# Side-chain preferences of a minibinder against ribosomal protein bL9

The binder covers a broad surface of large ribosomal subunit protein bL9 from Erysipelotrichia. This surface takes in the strands and loops near the N-terminus, one face of a long helix, and a patch rich in lysine and arginine toward the C-terminus.

Target sequence: MRIILLQDVKGVGKKGQTVEVSDGYASNFLLPKRLAVIETSRSIEVLNKQIKDHKDALAEQKAKAEEIAKKLEAITLEFEAQVGADQKMFGSISTKQIEAELKNKYNIIIDKRRFVDKSPINSLGYSRLRLELFKGVEGIVNVHVIKKE

Starting binder sequence: GREELVAAFFDQFAAYMKEEEKELAEKYAPDEDYDDEVGYEFFKDELIVDMEEFTERFAKENNASEENFQLLEIIALVMVNEILRREKEKRQQ

A model of the two together, with the target as the first chain:
């Protein structure tokens, strides 16, 4: 069996070397312990297919993220907040609330942890919240907080 | 040579993935108000993008042949699959 070592293995070789070993030694020791990878045409075909499938899935997810970024441009989420005499809000608008509003009203699923600034909105007016919808794809959530009467 | 390329890639990629795994695990850590399966999917997607970007950049910087680049992709995938397996187990406990 031809294998590629991921670590130095005494009596076998150094990491990065392609070596021929007995099938039993590979299957019972090296491969289960992740000390090597198989260099066979079948195993390489399976792994290459997995690589291609991952690339295709990432391209699709990126395209979906770009589509969501466009949808977000047309949306302004509106929230009402009570204010005190100093015009400061009681409470705040959290990224969790923004996430829920996008899901419930617009059927847009985002992850609040992808917001660049996770701080709650604590003032009236317009805010533009940046998030990474996918690596290399920026979205902007527009939020308008108005005074509740 | 090929052996030197693979050894350098393994060391650099392992160090890179150790830091990325930690950063992404903290970023997408489970919380009471969040669906942990969605967090795992974002963790996985970002880790795979990081894997592909690093491997492509390393191959370019080292003038790797197409055959050697495919070998680096295989090594990277094996390492990332182990990271993903461990992270999934942590979240199911």
């Amino acid at each position: 069996m031809r294998i590629i070592l991921l670590q130095d293995v005494k009596g076998v070789g150094k990491k990065g070397q392609t070596v021929e070993v007995s099938d039993g030694y590979a299957s019972n020791f090296l491969l289960p312990k992740r000390l090597a990878v198989i260099e066979t045409s079948r195993s390489i075909e399976v792994l290459n297919k997995q690589i291609k499938d991952h690339k295709d899935a990432l391209a699709e997810q990126k395209a979906k993220a770009e589509e969501i970024a466009k949808k977000l441009e047309a949306i302004t989420l509106e929230f009402e907040a009570q204010v005190g005499a100093d015009q400061k809000m009681f409470g705040s608008i959290s990224t969790k609330q923004i996430e829920a509003e996008l899901k419930n009203k617009y059927n847009i699923i985002i992850d609040k942890r992808r917001f660049v600034d996770k701080s709650p909105i604590n003032s009236l007016g317009y805010s533009r919240l940046r998030l990474e919808l996918f690596k290399g794809v920026e979205g902007i959530v527009n939020v308008h907080v108005i005074k509740k009467e | 040579g090929r052996e030197e390329l693979v050894a350098a890639f393994f060391d650099q990629f392992a160090a890179y993935m150790k830091e990325e795994e930690k950063e992404l695990a903290e970023k997408y850590a489970p919380d009471e108000d969040y669906d942990d399966e969605v967090g795992y999917e974002f963790f996985k997607d970002e880790l795979i993008v990081d894997m592909e970007e690093f491997t492509e950049r390393f191959a370019k910087e080292n003038n790797a042949s197409e055959e050697n680049f495919q070998l680096l992709e295989i090594i990277a995938l094996v390492m990332v699959n182990e990271i993903l397996r461990r992270e999934k187990e942590k979240r199911q406990q």

The binder has 93 residues and three helices. Helix 1 runs from the target's N-terminal region to the basic patch, helix 2 spans that patch and the long helix, and helix 3 meets the long helix and the N-terminal region. All structures and binding outcomes here come from prediction, not measurement. Each mutant is compared with the parent sequence, meaning the best design up to that point.

## The basic patch and the flanking helices

The modeled complex suggests that F42D with I74M loosens binding relative to the parent sequence. In the parent, binder F42 in helix 2 rests against target D111 and R114, and binder I74 in helix 3 against target I44 and L47. The mutant cannot be placed reliably on the target, so its contacts are unknown. An aspartate beside target D111 may be repelled, but the effects of the two edits cannot be separated.

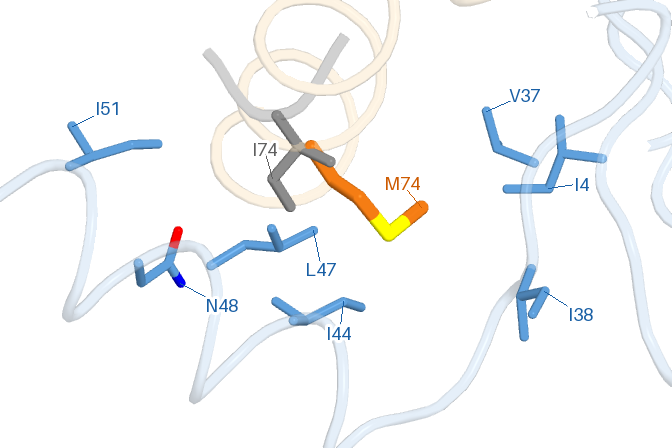
Binder edit I74M near target I44, L47 and I51, with the old side chain in gray, the new one in orange and target residues in blue. In every panel, a dashed line is a polar contact in that particular model; the description keeps to bonds found in a majority of the models.

The binder bearing K27E and D33Q is predicted to stick to the target less well than the parent sequence. Binder K27 in helix 1 only grazes target R113 and E132, whereas binder D33, in the following loop, forms a salt bridge with target K96. Neutral glutamine cannot keep that charge pairing, which may explain the loss, although this mutant also lacks a dependable bound model.

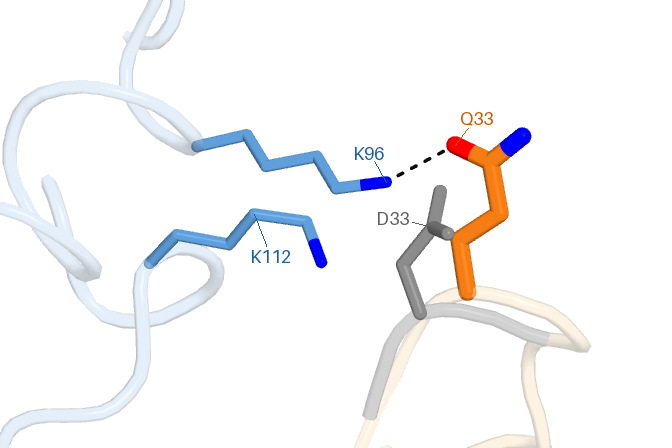
Binder edit D33Q with target K96 and K112.

Within the binder, the helix 1 edits V6F and Y28F greatly increase predicted affinity. F6 keeps the valine's contact with target G16 and also reaches target I4, a nonpolar strand residue suited to an aromatic ring. F28 lies against target R114, giving up the tyrosine's hydrogen bond to it. Elsewhere, binder L77 gains contact with target L47 and I51, while binder Y34 and E53 lose polar links to the target. Better nonpolar packing plausibly outweighs these losses, though neither edit can be credited alone. Both enter the parent sequence.

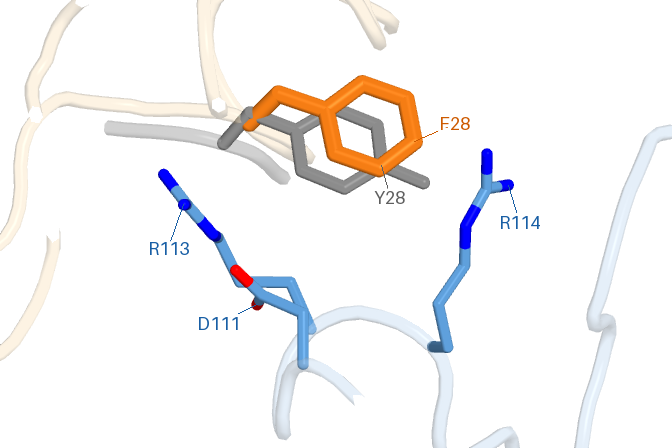
Binder edit Y28F with target D111, R113 and R114.

For the mutant carrying D11W and G39D, computed affinity falls far below that of the parent sequence. Binder D11 in helix 1 forms a salt bridge with target K15, which the tryptophan merely brushes. In helix 2, D39 gains a salt bridge with target R113, where glycine hardly makes contact. Binder R2, E3 and F6 also lose contacts, suggesting that helix 1 sits less well and that the new bridge cannot compensate.

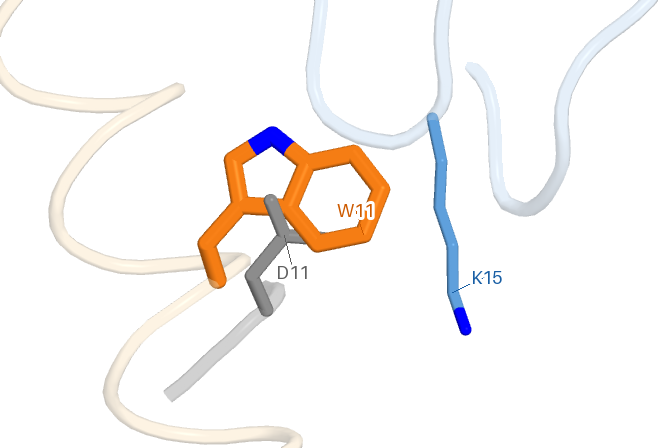
Binder edit D11W with target K15.

Introduced into the parent sequence, F42L and E52F produce a predicted gain in binding. Both lie in helix 2. L42 stays against target D111 but no longer reaches target R114. Where E52 meets only target K55, F52 spreads across target I51, H54, K55 and L58. The ring appears well matched to the nonpolar parts of this helical face, although its contribution is not isolated. Both edits are carried forward.

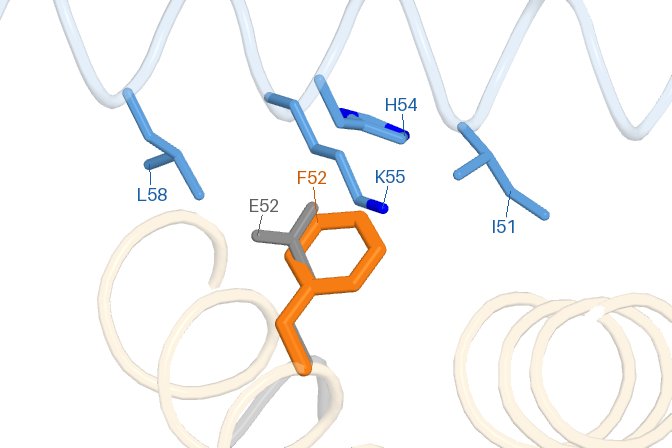
Binder edit E52F with target I51, H54, K55 and L58.

## The N-terminal region and the charged contacts of helix 2

The modeled complex suggests that F10Y with E82K leaves binding about unchanged. Binder F10 in helix 1 lies on target L6, while the more polar tyrosine lies against target R34. In helix 3, E82 has only a marginal contact with target R34, and K82 has no lasting partner. The parent sequence is retained.

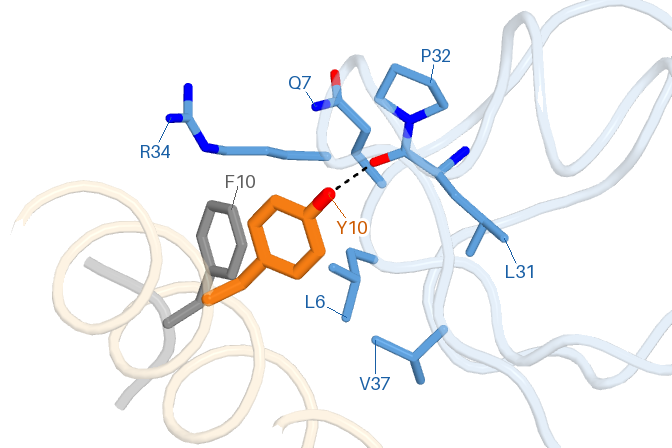
Binder edit F10Y with target L6, R34 and their neighbors.

The binder bearing L42E and I83E is expected to hold the target far more weakly than the parent sequence does. E42 replaces the leucine's packing against target D111 with a negative charge close to that aspartate. Repulsion is a reasonable inference, and it agrees with the earlier mutant containing F42D. Binder position 83 has no persistent target contact in either form, so any effect there is probably indirect, perhaps through the binder's fold.

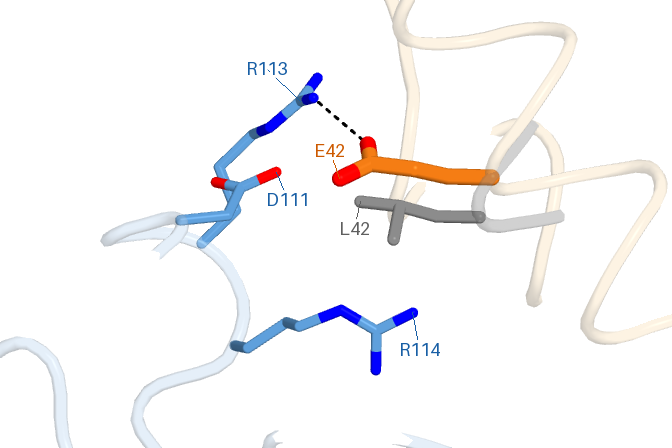
Binder edit L42E with target D111, R113 and R114.

Within helix 2 of the binder, E46W and V49D decrease predicted affinity. W46 lies against target E132, F134 and K135 but forfeits the glutamate's salt bridge with target R114. D49 gains a salt bridge with target K135, yet loses the valine's contact with target F134 and puts a charge against target L58. The lost bridge, the charge on a nonpolar surface, or both could be responsible.

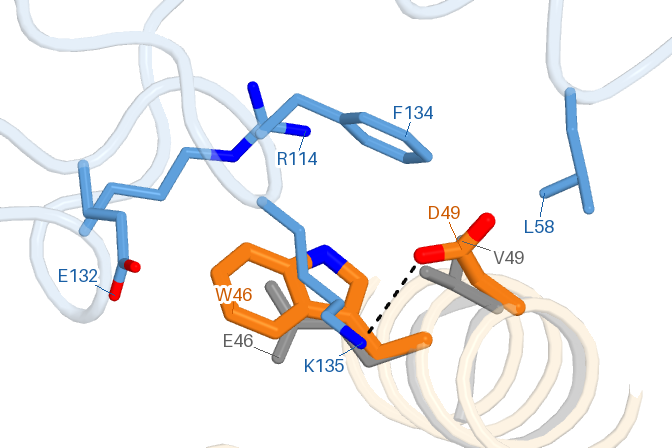
Binder edits V49D and E46W with target L58, R114, E132, F134 and K135.

Introduced into the parent sequence, E3L and I75L produce no net change in modeled binding. Binder E3 skims target G16 and Q17, and binder I75 skims target L6. Neither leucine keeps a steady contact, which suggests that these light touches contribute little. The edits are not kept.

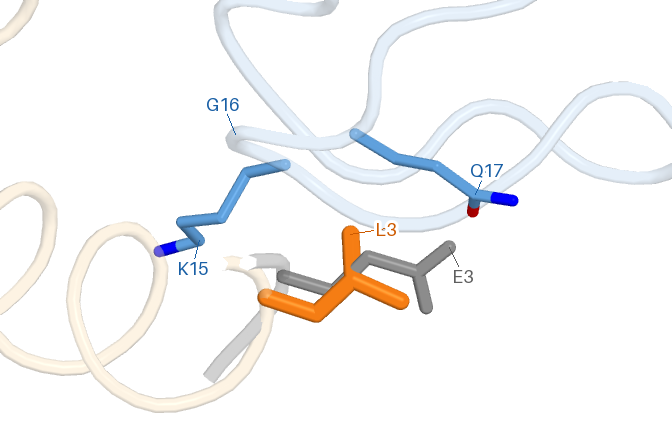
Binder edit E3L with target K15, G16 and Q17.

With E3S and F10W on the binder, computed affinity roughly matches that of the parent sequence. S3 drops the glutamate's faint contact with target G16 and Q17. W10 stays on target L6, adds a hydrogen bond to its backbone, and extends to target K15 and G16. The contacts do not explain why this larger footprint brings no gain, and the parent stays as it is.

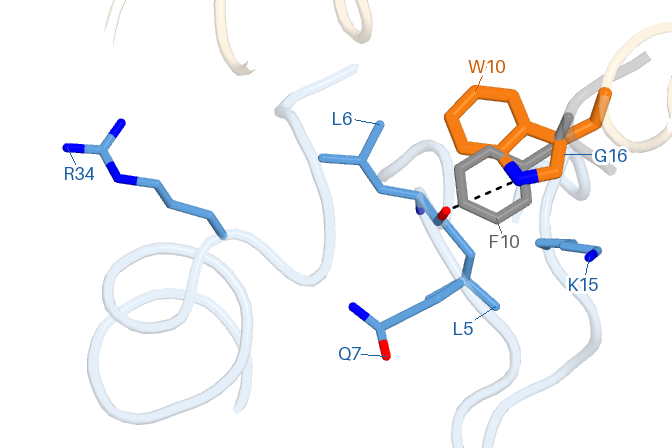
Binder edit F10W with target L6, K15, G16 and nearby residues.

## The long helix and the edges of the interface

Placing V38D and L77A in the parent sequence produces a predicted loss in binding. Binder V38 in helix 2 sits against target D111, whereas D38 leaves it and only just reaches target R113. In helix 3, A77 still touches target I51 but offers less nonpolar surface than leucine. An acid near target D111 and thinner packing on the long helix are both plausible causes.

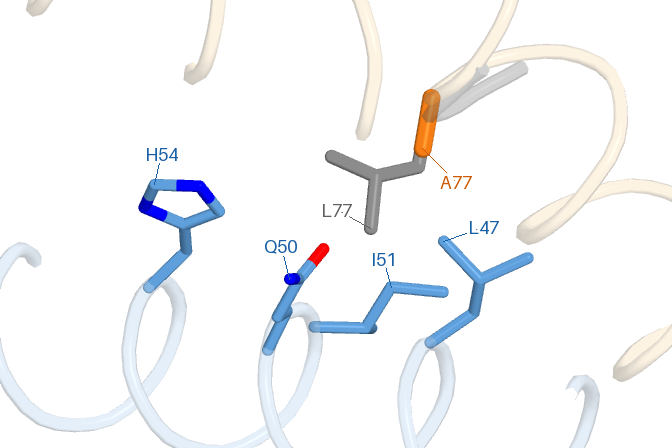
Binder edit L77A with target L47, Q50, I51 and H54.

The modeled complex suggests that F6M with E32Y does not appreciably change binding. In the current parent, binder F6 makes only slight contact with target G16, and methionine does the same. In the loop, Y32 loses the glutamate's salt bridge with target K96, while binder L77 and V78 gain packing on the long helix. The bridge may be dispensable or offset by that packing. Neither edit is adopted.

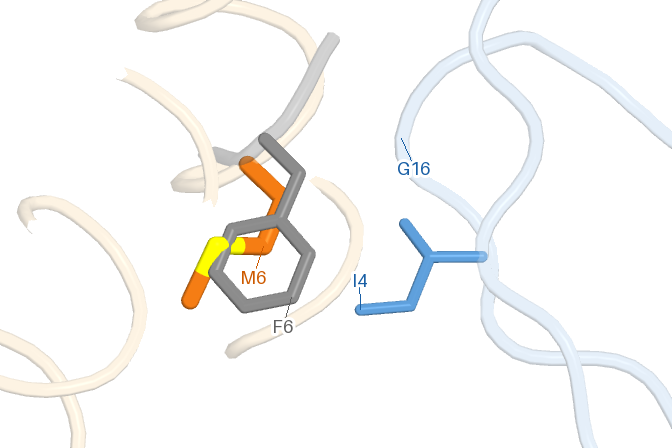
Binder edit F6M with target I4 and G16.

The binder bearing E32K and D50M is predicted to stick about as well as the parent sequence. K32 abandons the salt bridge with target K96, and M50 in helix 2 exchanges a salt bridge with target K135 for packing against the same lysine. Neither charge pair appears essential, perhaps because exposure to water weakens such bridges. The parent is unchanged.

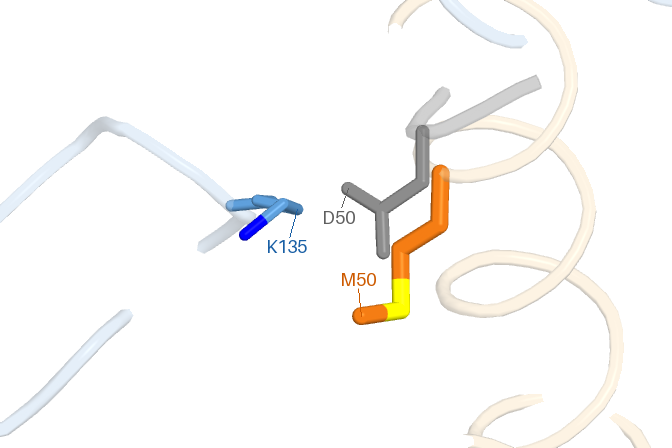
Binder edit D50M with target K135.

## Contacts around target L6, K135 and I44

Within the binder, F10I and E46D increase predicted affinity. I10 keeps the phenylalanine's contact with target L6 and adds target K15. The shorter D46 preserves the salt bridge with target R114, remains near the like-charged target E132, and now touches target K135. Binder R2 also gains a hydrogen bond to target T18 and a salt bridge with target E39, and binder D45 meets target L58. The smaller side chains may let helices 1 and 2 settle more favorably. Both edits join the parent sequence.

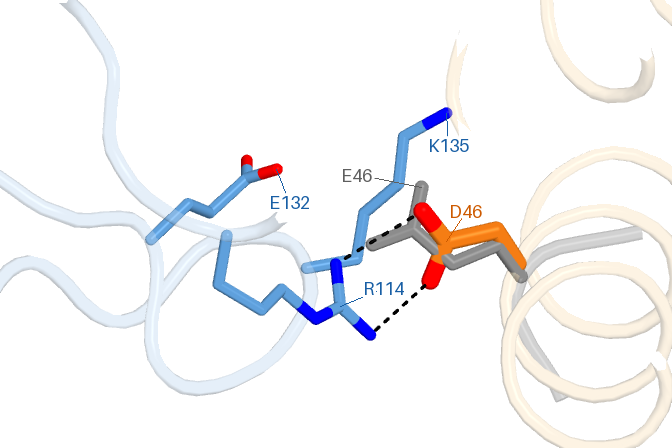
Binder edit E46D with target R114, E132 and K135.

For the mutant carrying A7E and I74F, computed affinity is lower than that of the parent sequence. Binder A7 in helix 1 fits against target K15, while E7 only grazes target K15 and G16. F74 retains the isoleucine's contacts with target I44 and L47 and adds target N48 and I51. The contacts give no clear cause, though either site may accommodate a larger side chain poorly.

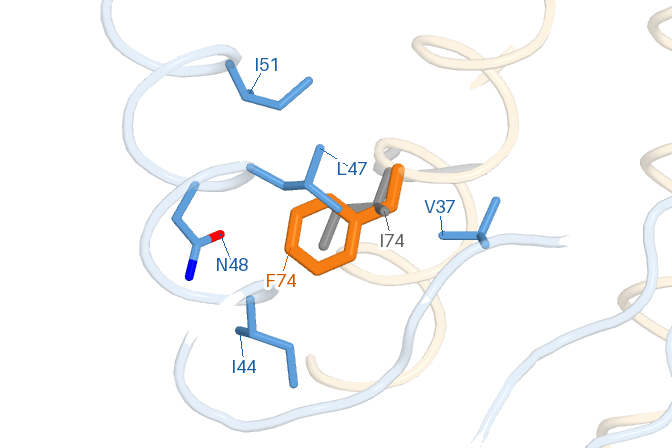
Binder edit I74F with target V37, I44, L47, N48 and I51.

Introduced into helix 2 of the parent sequence, I48L and V49E produce no net change in predicted binding. L48 keeps target H54 but loses target L58, and E49 keeps target K135 but loses target L58 and F134. Position 49 can evidently accept an acid, so charge alone there is unlikely to explain the result for E46W with V49D. These edits are not carried forward.

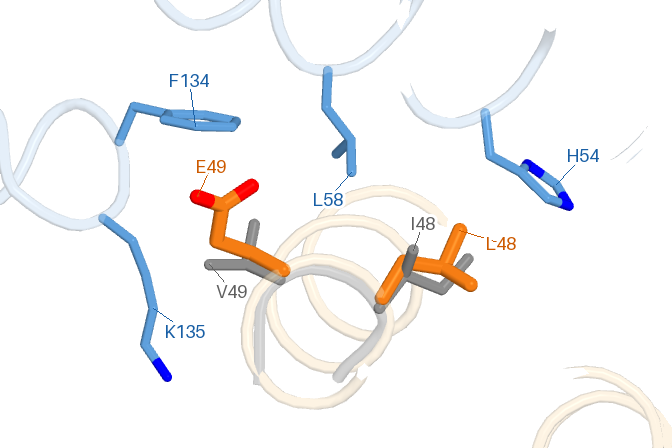
Binder edits V49E and I48L with target H54, L58, F134 and K135.

The modeled complex suggests that G39D with L71M leaves binding much as it is in the parent sequence. D39 again turns the glycine's marginal contact with target R113 into a salt bridge. In helix 3, M71 rests on target E39 and I44, which leucine only brushes, while binder D45 and I75 lose contacts. Neither edit is kept. The tolerance of G39D here points to D11W as the likelier cause of the earlier large loss, although the parent and the accompanying edit differ.

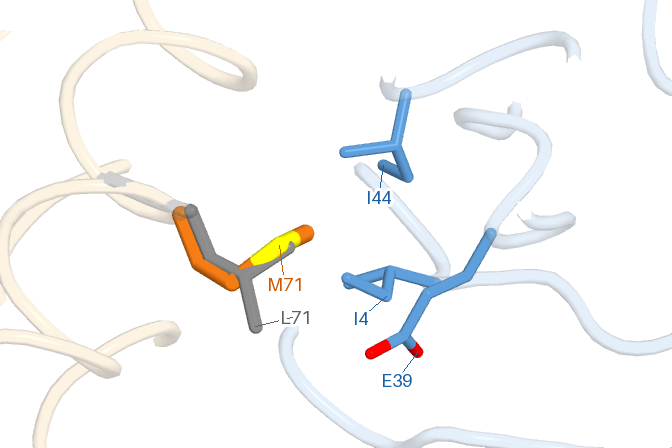
Binder edit L71M with target I4, E39 and I44.

## The interface as a whole

The best design carries V6F, F10I, Y28F, F42L, E46D and E52F. It is predicted to bind far better than the starting binder, and its interface is modeled with confidence.

Best binder sequence: GREELFAAFIDQFAAYMKEEEKELAEKFAPDEDYDDEVGYELFKDDLIVDMFEFTERFAKENNASEENFQLLEIIALVMVNEILRREKEKRQQ

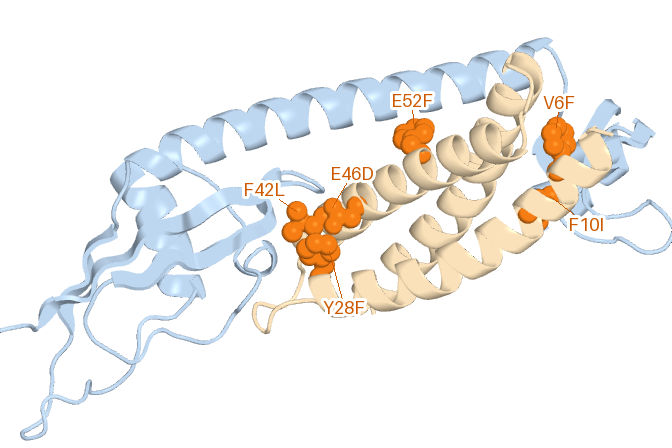
The whole complex, with the target in pale blue, the binder in pale orange and the side chains that differ from the start as orange spheres.

The predictions favor nonpolar packing on the target's long helix and N-terminal region, although edits come in pairs and each single-position preference is an inference. On the long helix, this means an aromatic ring at binder position 52 and aliphatic side chains such as I74 and L77. On the N-terminal region, it means phenylalanine or methionine at binder position 6, isoleucine at 10 (where aromatics are tolerated), a small residue at 7, and an acid at 11 to pair with target K15. At the basic patch, the favored binder has phenylalanine at 28, leucine at 42, and an acid at 46 to pair with target R114.

The predictions disfavor acids at binder positions 38 and 42, which face target D111 despite the positive charge around it. They also disfavor mutants that remove the salt-bridging acids at binder positions 11, 33 or 46, or that replace I74 with methionine or phenylalanine. Binder positions 3, 32, 50, 75 and 82 accept the substitutions tried with little predicted effect.